Mutations in an antibody Fv directed at a cubilin CUB domain

The target was a CUB domain of human cubilin: CGGVFNFSSGIITSPAYSYADYPNDMHCLYTITVSDDKVIELKFSDFDVVPSTSCSHDYLAIYDGANTSDPLLGKFCGSKRPPNVKSSNNSMLLVFKTDSFQTAKGWKMSFRQT

The starting Fv, with VH and VL each numbered sequentially, was: VH: QVQLQESGPGLVKPSETLSLTCTVSGFFDELGEYHWVRQAPGKGLEWLGVIFWGSAPAYNTPFTSRLTISVDTSKNQFSLKLSSVTAADTAVYYCARNSPRGGLHWGQGTLVTVSS VL: EIVLTQSPDFQSVTPKEKVTITCRASQSVWGDVHWYQQKPDQSPKLLIKHTIPLGSGIPSRFSGSGSGTDFTLTINSLEAEDAATYYCQQHVQQPYTFGQGTKLEIK

Every structure and effect described here was computed by a predictive model, and binding was never measured.

The variant VH A56→V/VH P57→H/VL G31→K left predicted affinity about the same, so the starting design remained the parent sequence. In CDR-H2, valine lay against target S110, whereas alanine had touched target R112. Histidine kept the hydrogen bond to target S9, which came from the binder's main chain. In CDR-L1, lysine rested against target Y19 but gave up glycine's backbone hydrogen bond to it.

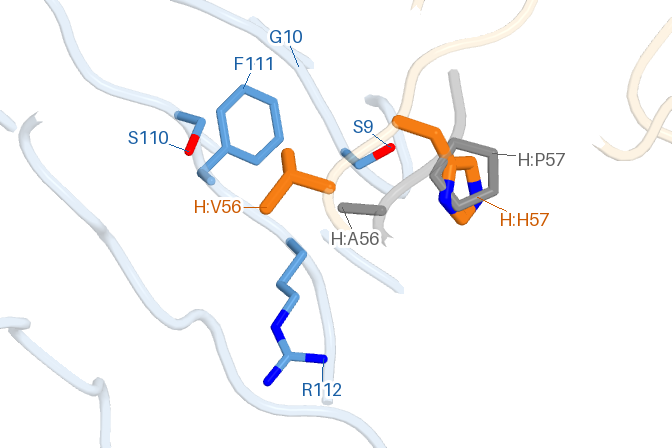
VH A56→V/VH P57→H, with old side chains in gray, new ones in orange, and target S9, G10, S110 and R112 in blue. Here and below, any dashes link polar atoms that lie close in one sampled model; the text goes by what most predictions agree on, which may be fewer bonds.

With VH W53→D/VH A56→V/VH P57→S, predicted affinity rose, and all three CDR-H2 mutations were carried forward. Tryptophan had spread across target E41, L42, K43, S110, F111 and R112, while the much smaller aspartate formed a salt bridge with target K43. Valine again met target S110, and serine preserved the backbone bond to target S9. A charge pair may have suited this partly charged patch, but the gain could not be assigned to any one mutation.

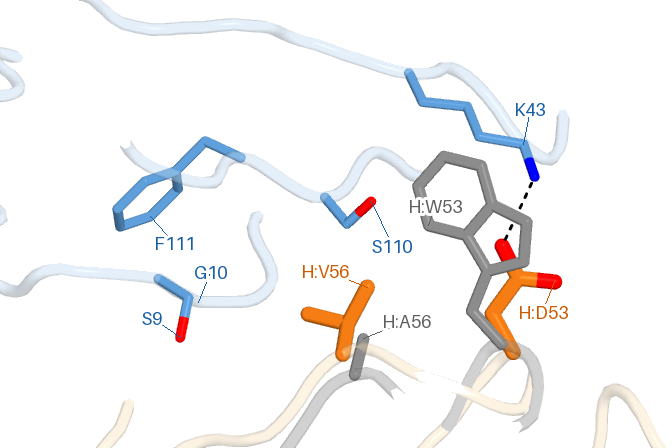
VH W53→D/VH A56→V near target G10, K43 and S110, with the old binder superposed on the new pose.

The combination VH A58→M/VH R101→G/VL V92→Y was disfavored by the calculation and was set aside. Methionine in CDR-H2 settled against target G10 and I11, where alanine had only grazed target S9 and G10. Neither residue at VH 101 held a steady contact, and the CDR-L3 tyrosine merely brushed target C1 and G2. Meanwhile, VH E33 lost its salt bridge to target K108 and VH V56 left target S110, losses that may have outweighed the new packing.

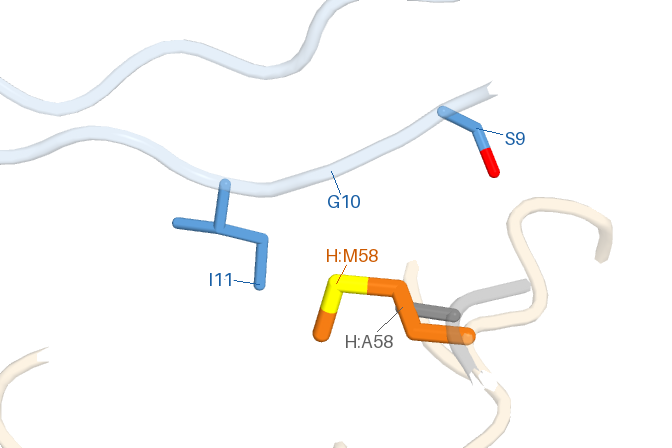
VH A58→M beside target S9, G10 and I11.

VH E33→N/VH S57→R was expected to be a far weaker binder, and the parent sequence stood. In the parent, the CDR-H1 glutamate paired with target K108 and the serine backbone bonded to target S9. The variant could not be placed reliably, so its contacts were unknown. Removing an acid and adding a base may have been unwelcome on a face bearing target K43, K108 and R112.

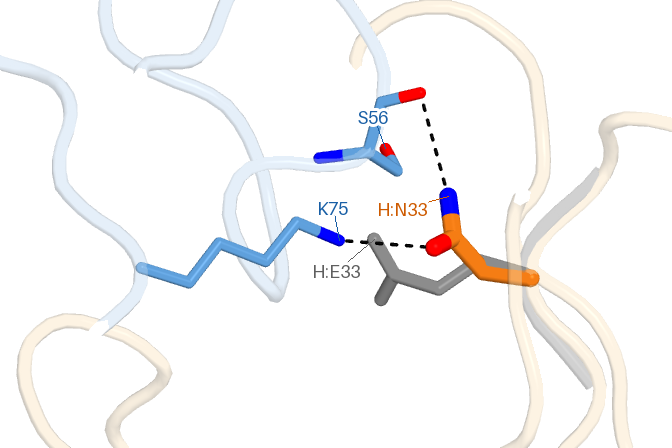
VH E33→N with target S56 and K75, the old binder being overlaid on the new pose.

The single mutation VL W30→L made little difference to predicted affinity and was not kept. The CDR-L1 tryptophan had covered target C1, P15, P23 and M26. Of these, leucine reached only P15, although it retained the backbone hydrogen bond to target Y19. The wider footprint of the indole ring therefore seemed to contribute little.

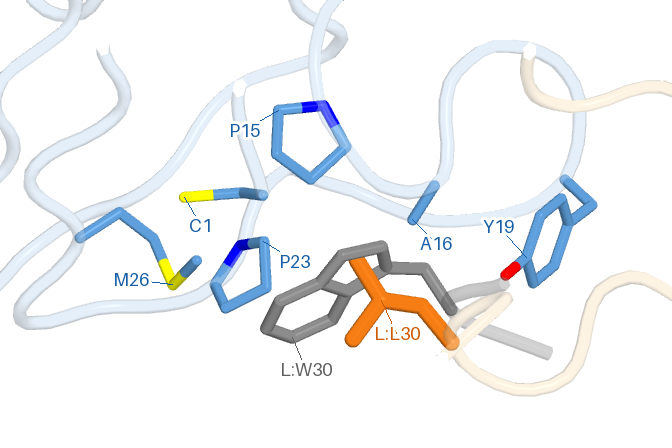
VL W30→L among target C1, P15, Y19, P23 and M26.

VH G54→E/VL V92→Y was predicted to boost binding and became the parent sequence. Valine had made no lasting contact, but tyrosine reached far enough to hydrogen-bond to the backbone of target G2. The CDR-H2 glutamate, like glycine before it, had no steady partner, though its neighbors VH D53 and V56 gained packing against target K43 and G10, respectively. Either the new hydrogen bond or the extra negative charge near a basic patch could have helped. The tyrosine had already appeared in a disfavored combination, so it did not guarantee a gain.

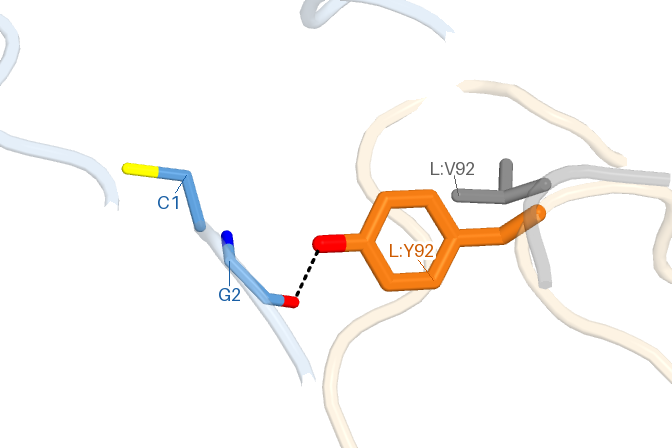
VL V92→Y next to target C1 and G2.

For VH D53→Y/VL Q93→N, predicted affinity fell, and neither mutation was retained. Tyrosine found no stable contact in place of aspartate's salt bridge, and VH E54 took over the pairing with target K43. The shorter amide in CDR-L3 still lay against target F5. VH F52, however, lost its packing on target S45, K108 and S110, suggesting that the cost lay in how CDR-H2 was seated.

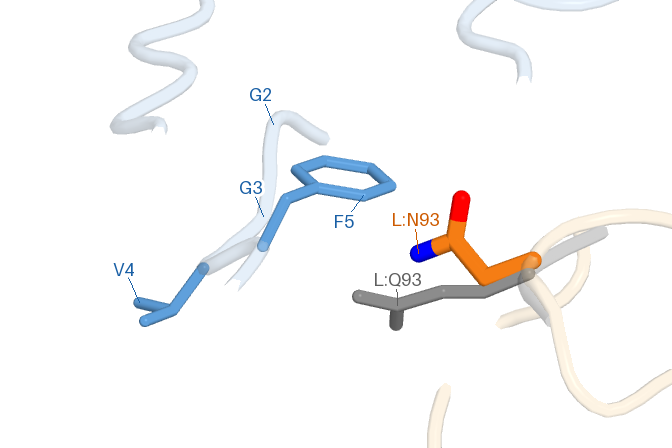
VL Q93→N alongside target G2, G3, V4 and F5.

The variant VH E33→Y/VH D53→E/VL H50→I was much less likely to bind, by the model, and was dropped. Tyrosine contacted target I11 and K108 and hydrogen-bonded to the lysine, but could not reproduce glutamate's salt bridge. The other positions kept their partners, with VH E53 pairing with target K43 and the CDR-L2 isoleucine lying against target Y19. Loss of the charge at VH 33 was a plausible cause, consistent with the earlier asparagine variant, although neither variant isolated it.

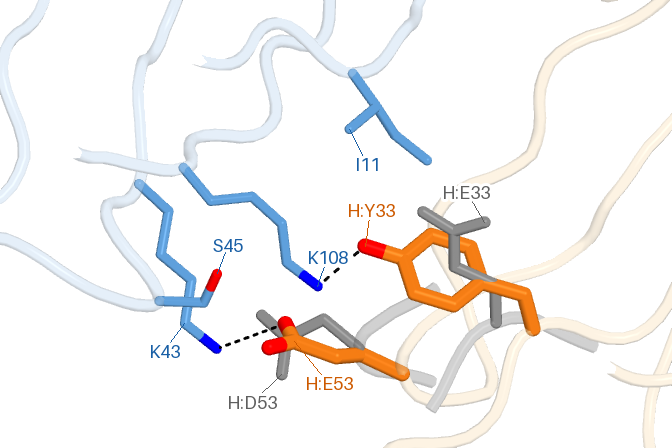
VH E33→Y/VH D53→E with target I11, K43, S45 and K108.

VH F52→N/VL Q94→P was predicted to diminish binding sharply, leaving the parent sequence in place. Phenylalanine had rested across target I11, S45, K108 and S110, whereas asparagine only skimmed I11 and S110. The CDR-L3 glutamine had lain against target F7 and hydrogen-bonded to the backbone of target S9 and I11. Proline, which has no side-chain amide, scarcely reached target I11. Both nonpolar packing and polar anchoring were thus removed, and either loss could have mattered.

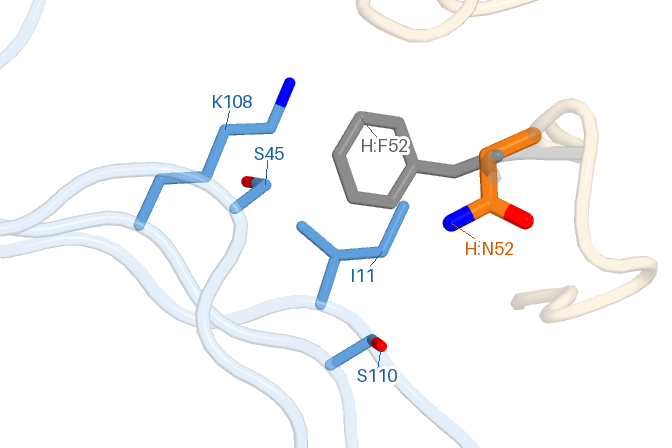
VH F52→N facing target I11, S45, K108 and S110.

With VH D53→W/VH R101→S, predicted affinity was essentially unchanged, and the mutations were not adopted. Tryptophan gave up the salt bridge to target K43 and leaned on target F44 and S45. In CDR-H3, serine lost only a glancing contact with target K105. VH E54 again paired with target K43, which may have compensated, although the same exchange had not rescued the variant with tyrosine at VH 53. Unlike that tyrosine, tryptophan found packing of its own.

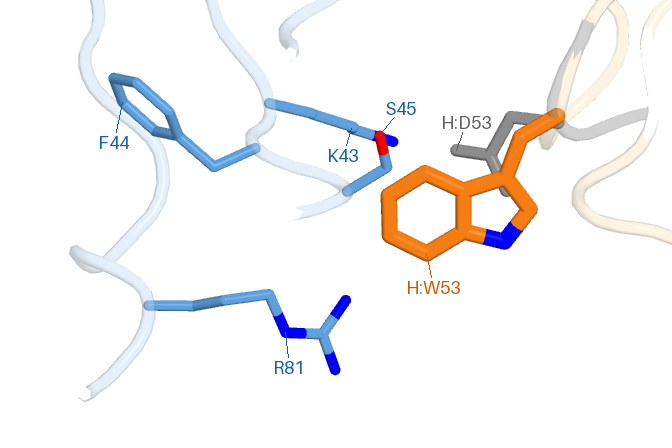
VH D53→W near target K43, F44, S45 and R81.

VL Y96→K was neither favored nor disfavored by the calculation, so the parent sequence kept its tyrosine. That CDR-L3 residue had been at the very edge of target I11, and lysine made no persistent contact. Gains elsewhere, between CDR-H1 and target I11 and K108, came with losses between CDR-L1 and target Y19. The position itself appeared peripheral.

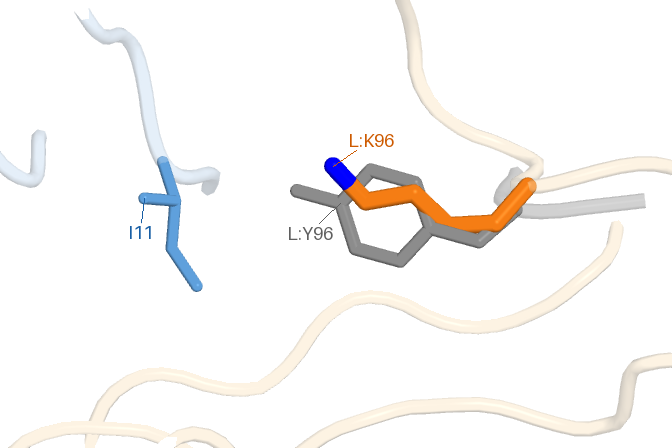
VL Y96→K and target I11.

On the mutation VL Q94→G, predicted affinity fell steeply, and glutamine was retained. Glycine removed the side chain that had contacted target F7 and bonded to the main chain of target S9 and I11, and the model no longer found a dependable arrangement for the complex. An amide can both donate and accept hydrogen bonds, which suits the exposed backbone of a strand. Because nothing else was mutated, the result pointed to this glutamine as an anchor, though added loop flexibility may also have contributed.

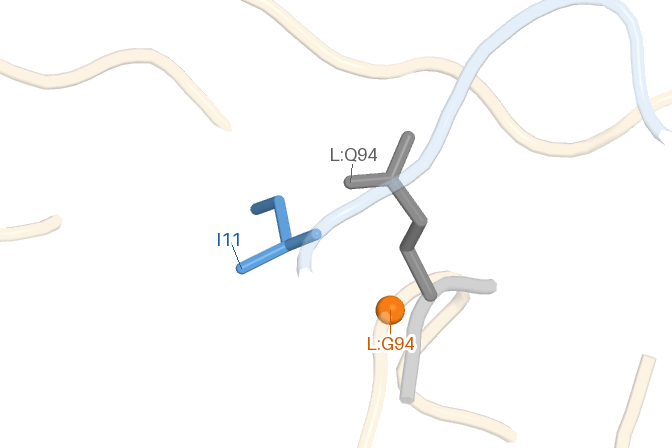
VL Q94→G with target I11, the old binder being superposed on the new pose.

VH F52→L was expected to bind about as well as the parent sequence and was not carried forward. Leucine held on to target I11 but fell short of target S45, K108 and S110. Elsewhere, VH E30 gained a salt bridge to target R81 and VH L31 a backbone bond to target K108. An aromatic ring was apparently dispensable, perhaps because the nonpolar contact with the isoleucine survived.

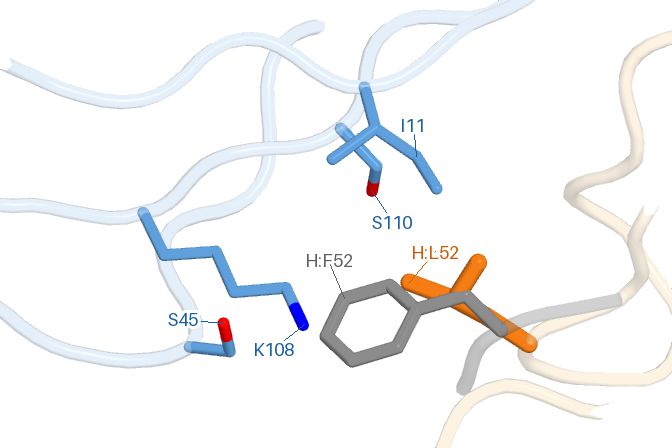
VH F52→L opposite target I11, S45, K108 and S110.

VH V56→T was strongly disfavored by the calculation, and valine stayed. Valine had sat against target G10 and S110, while threonine sat against I11 and S110. The salt bridge from VH E33 to target K108 disappeared, as did the contacts of VH F52 with target S45 and K108. The two side chains are nearly the same size, so the likely difficulty was a hydroxyl replacing a methyl group where close, nonpolar packing was preferred.

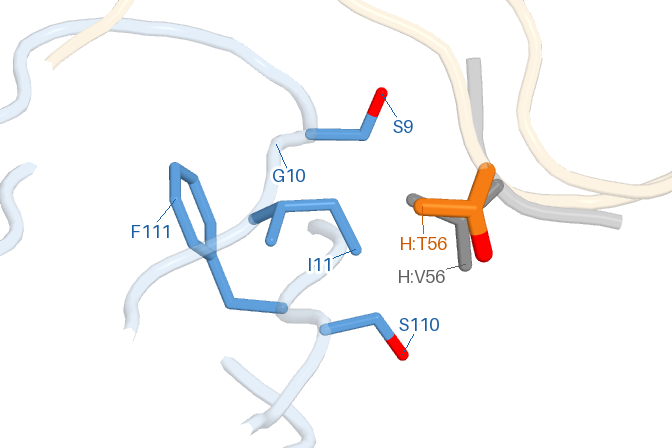
VH V56→T beside target G10, I11 and S110.

The variant VH R101→G/VL G31→K/VL Q94→P was expected to be a much weaker binder and was discarded. In the parent sequence, the arginine had grazed target K105, the glycine backbone had bonded to target Y19, and the glutamine had engaged target F7, S9 and I11. The new complex was too uncertain for its contacts to be read. Loss of VL Q94 was the likeliest cause, since every variant lacking it had fared very poorly.

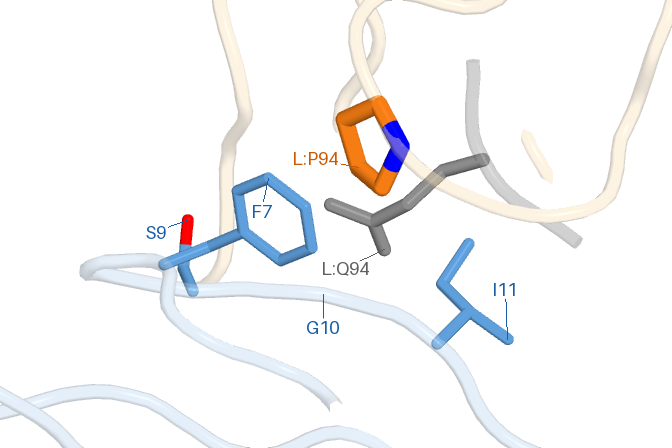
VL Q94→P with target F7, S9, G10 and I11.

VH V56→F was predicted to diminish binding, and the parent sequence was again unchanged. The ring exchanged valine's contact with target G10 for a broader spread over target K43, S110, F111 and R112. As with threonine, VH F52 lost touch with target S45 and K108. A larger footprint was no advantage here, and the two single mutations together suggested that VH 56 was best kept both compact and nonpolar.

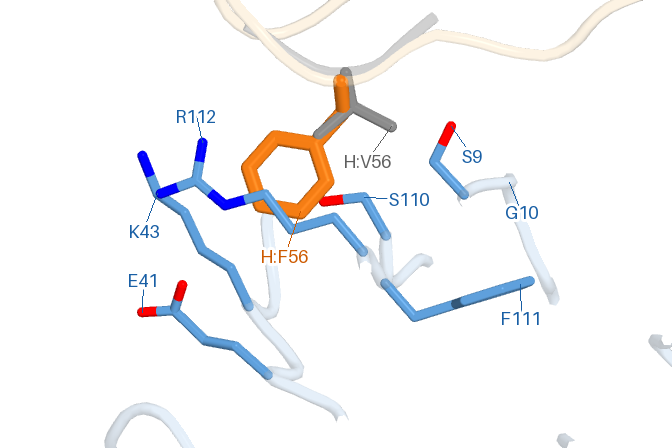
VH V56→F among target G10, K43, S110, F111 and R112.

With VH P100→Q/VL Y96→N, predicted affinity probably fell, and the pair was not kept. Proline in CDR-H3 had only approached target S18, whereas glutamine made a backbone hydrogen bond to it, and the adjacent VH R101 came to rest on target T13 and Y17. Asparagine lost tyrosine's faint contact with target I11. VL G31 and D32 both let go of target Y19, but they had also done so in the neutral VL Y96→K variant, so the contacts gave no clear explanation.

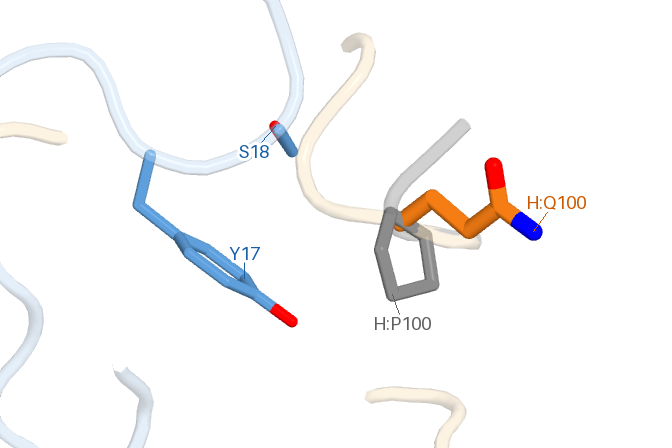
VH P100→Q next to target Y17 and S18.

VH P100→K/VL W30→L was favored by the calculation and became the parent sequence. Lysine bonded to target S18 through its backbone, and VH R101 again settled on target T13 and Y17, despite nearing the like charge of target K108. Leucine touched target P15 in place of tryptophan's contacts with target C1 and M26. Since leucine alone had been neutral in an earlier parent, a better-seated CDR-H3 was a reasonable inference. Glutamine had made the same backbone bond without a gain, however, so that bond was not a full explanation.

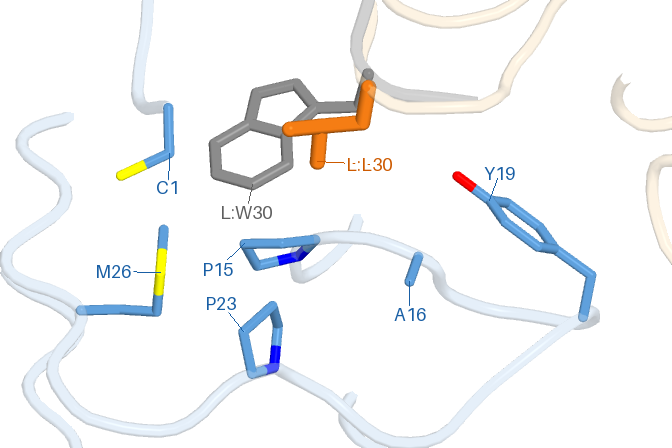
VL W30→L near target C1, P15, Y19 and M26.

The variant VH S57→H was expected to be a stronger binder, and the mutation was carried forward. Histidine made the same backbone hydrogen bond to target S9 as serine. Around it, VH V56 regained target G10 and VL Y92 bonded to the backbone of target G2, while VH F52 left target S110 and VH D53 lost its salt bridge to target K43. The histidine's own contacts did not explain the gain. It had also been part of a neutral variant of the starting design, so its benefit may have depended on the surrounding residues.

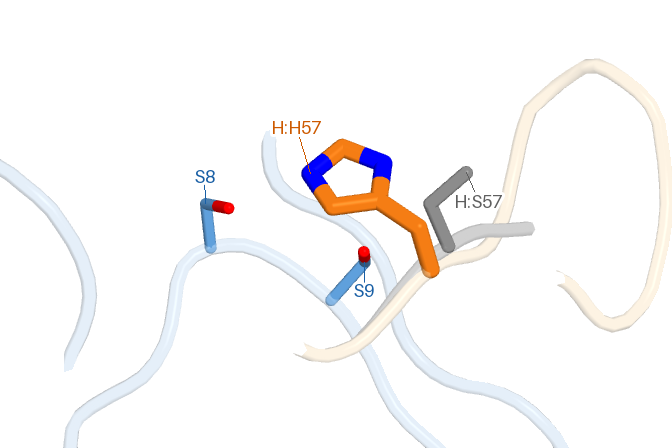
VH S57→H beside target S8 and S9.

The best design overall carried VH W53→D/G54→E/A56→V/P57→H/P100→K and VL W30→L/V92→Y. It was expected to be a far stronger binder than the starting Fv, and its interface was modelled with confidence.

Its sequence was: VH: QVQLQESGPGLVKPSETLSLTCTVSGFFDELGEYHWVRQAPGKGLEWLGVIFDESVHAYNTPFTSRLTISVDTSKNQFSLKLSSVTAADTAVYYCARNSKRGGLHWGQGTLVTVSS VL: EIVLTQSPDFQSVTPKEKVTITCRASQSVLGDVHWYQQKPDQSPKLLIKHTIPLGSGIPSRFSGSGSGTDFTLTINSLEAEDAATYYCQQHYQQPYTFGQGTKLEIK

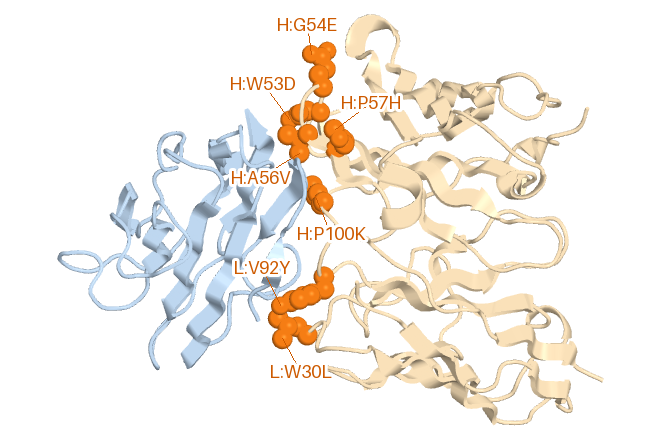
The whole final complex, with the target in pale blue, the binder in pale orange, and side chains that differ from the start as orange spheres.

Taken together, the predictions favored a binder that gripped the target segment from F5 to I11 with both chains. The clearest requirements were glutamine at VL 94, bonding to the backbone of target S9 and I11, and a compact nonpolar residue at VH 56, against target G10 and S110. A hydrophobic residue at VH 52, either phenylalanine or leucine, covered target I11. At VH 57 the main chain supplied the bond to target S9, with histidine preferred to serine. VL Q93 on target F5 and VL Y92 at target G2 extended this surface.

The target loop from P15 to Y19 formed a second site. In the favored design it was met by the backbones of VH K100 and VL G31, by VH R101, and by VL D32 and H50 around target Y19, while leucine sufficed at VL 30. Acidic residues at VH 53 and 54 arrived with predicted gains, although a salt bridge to target K43 did not persist in the final model. The predictions argued against replacing VL Q94 or putting a polar or bulky side chain at VH 56. On weaker evidence, drawn from combined mutations, they also discouraged removing the acid at VH 33 or making VH 52 small and polar.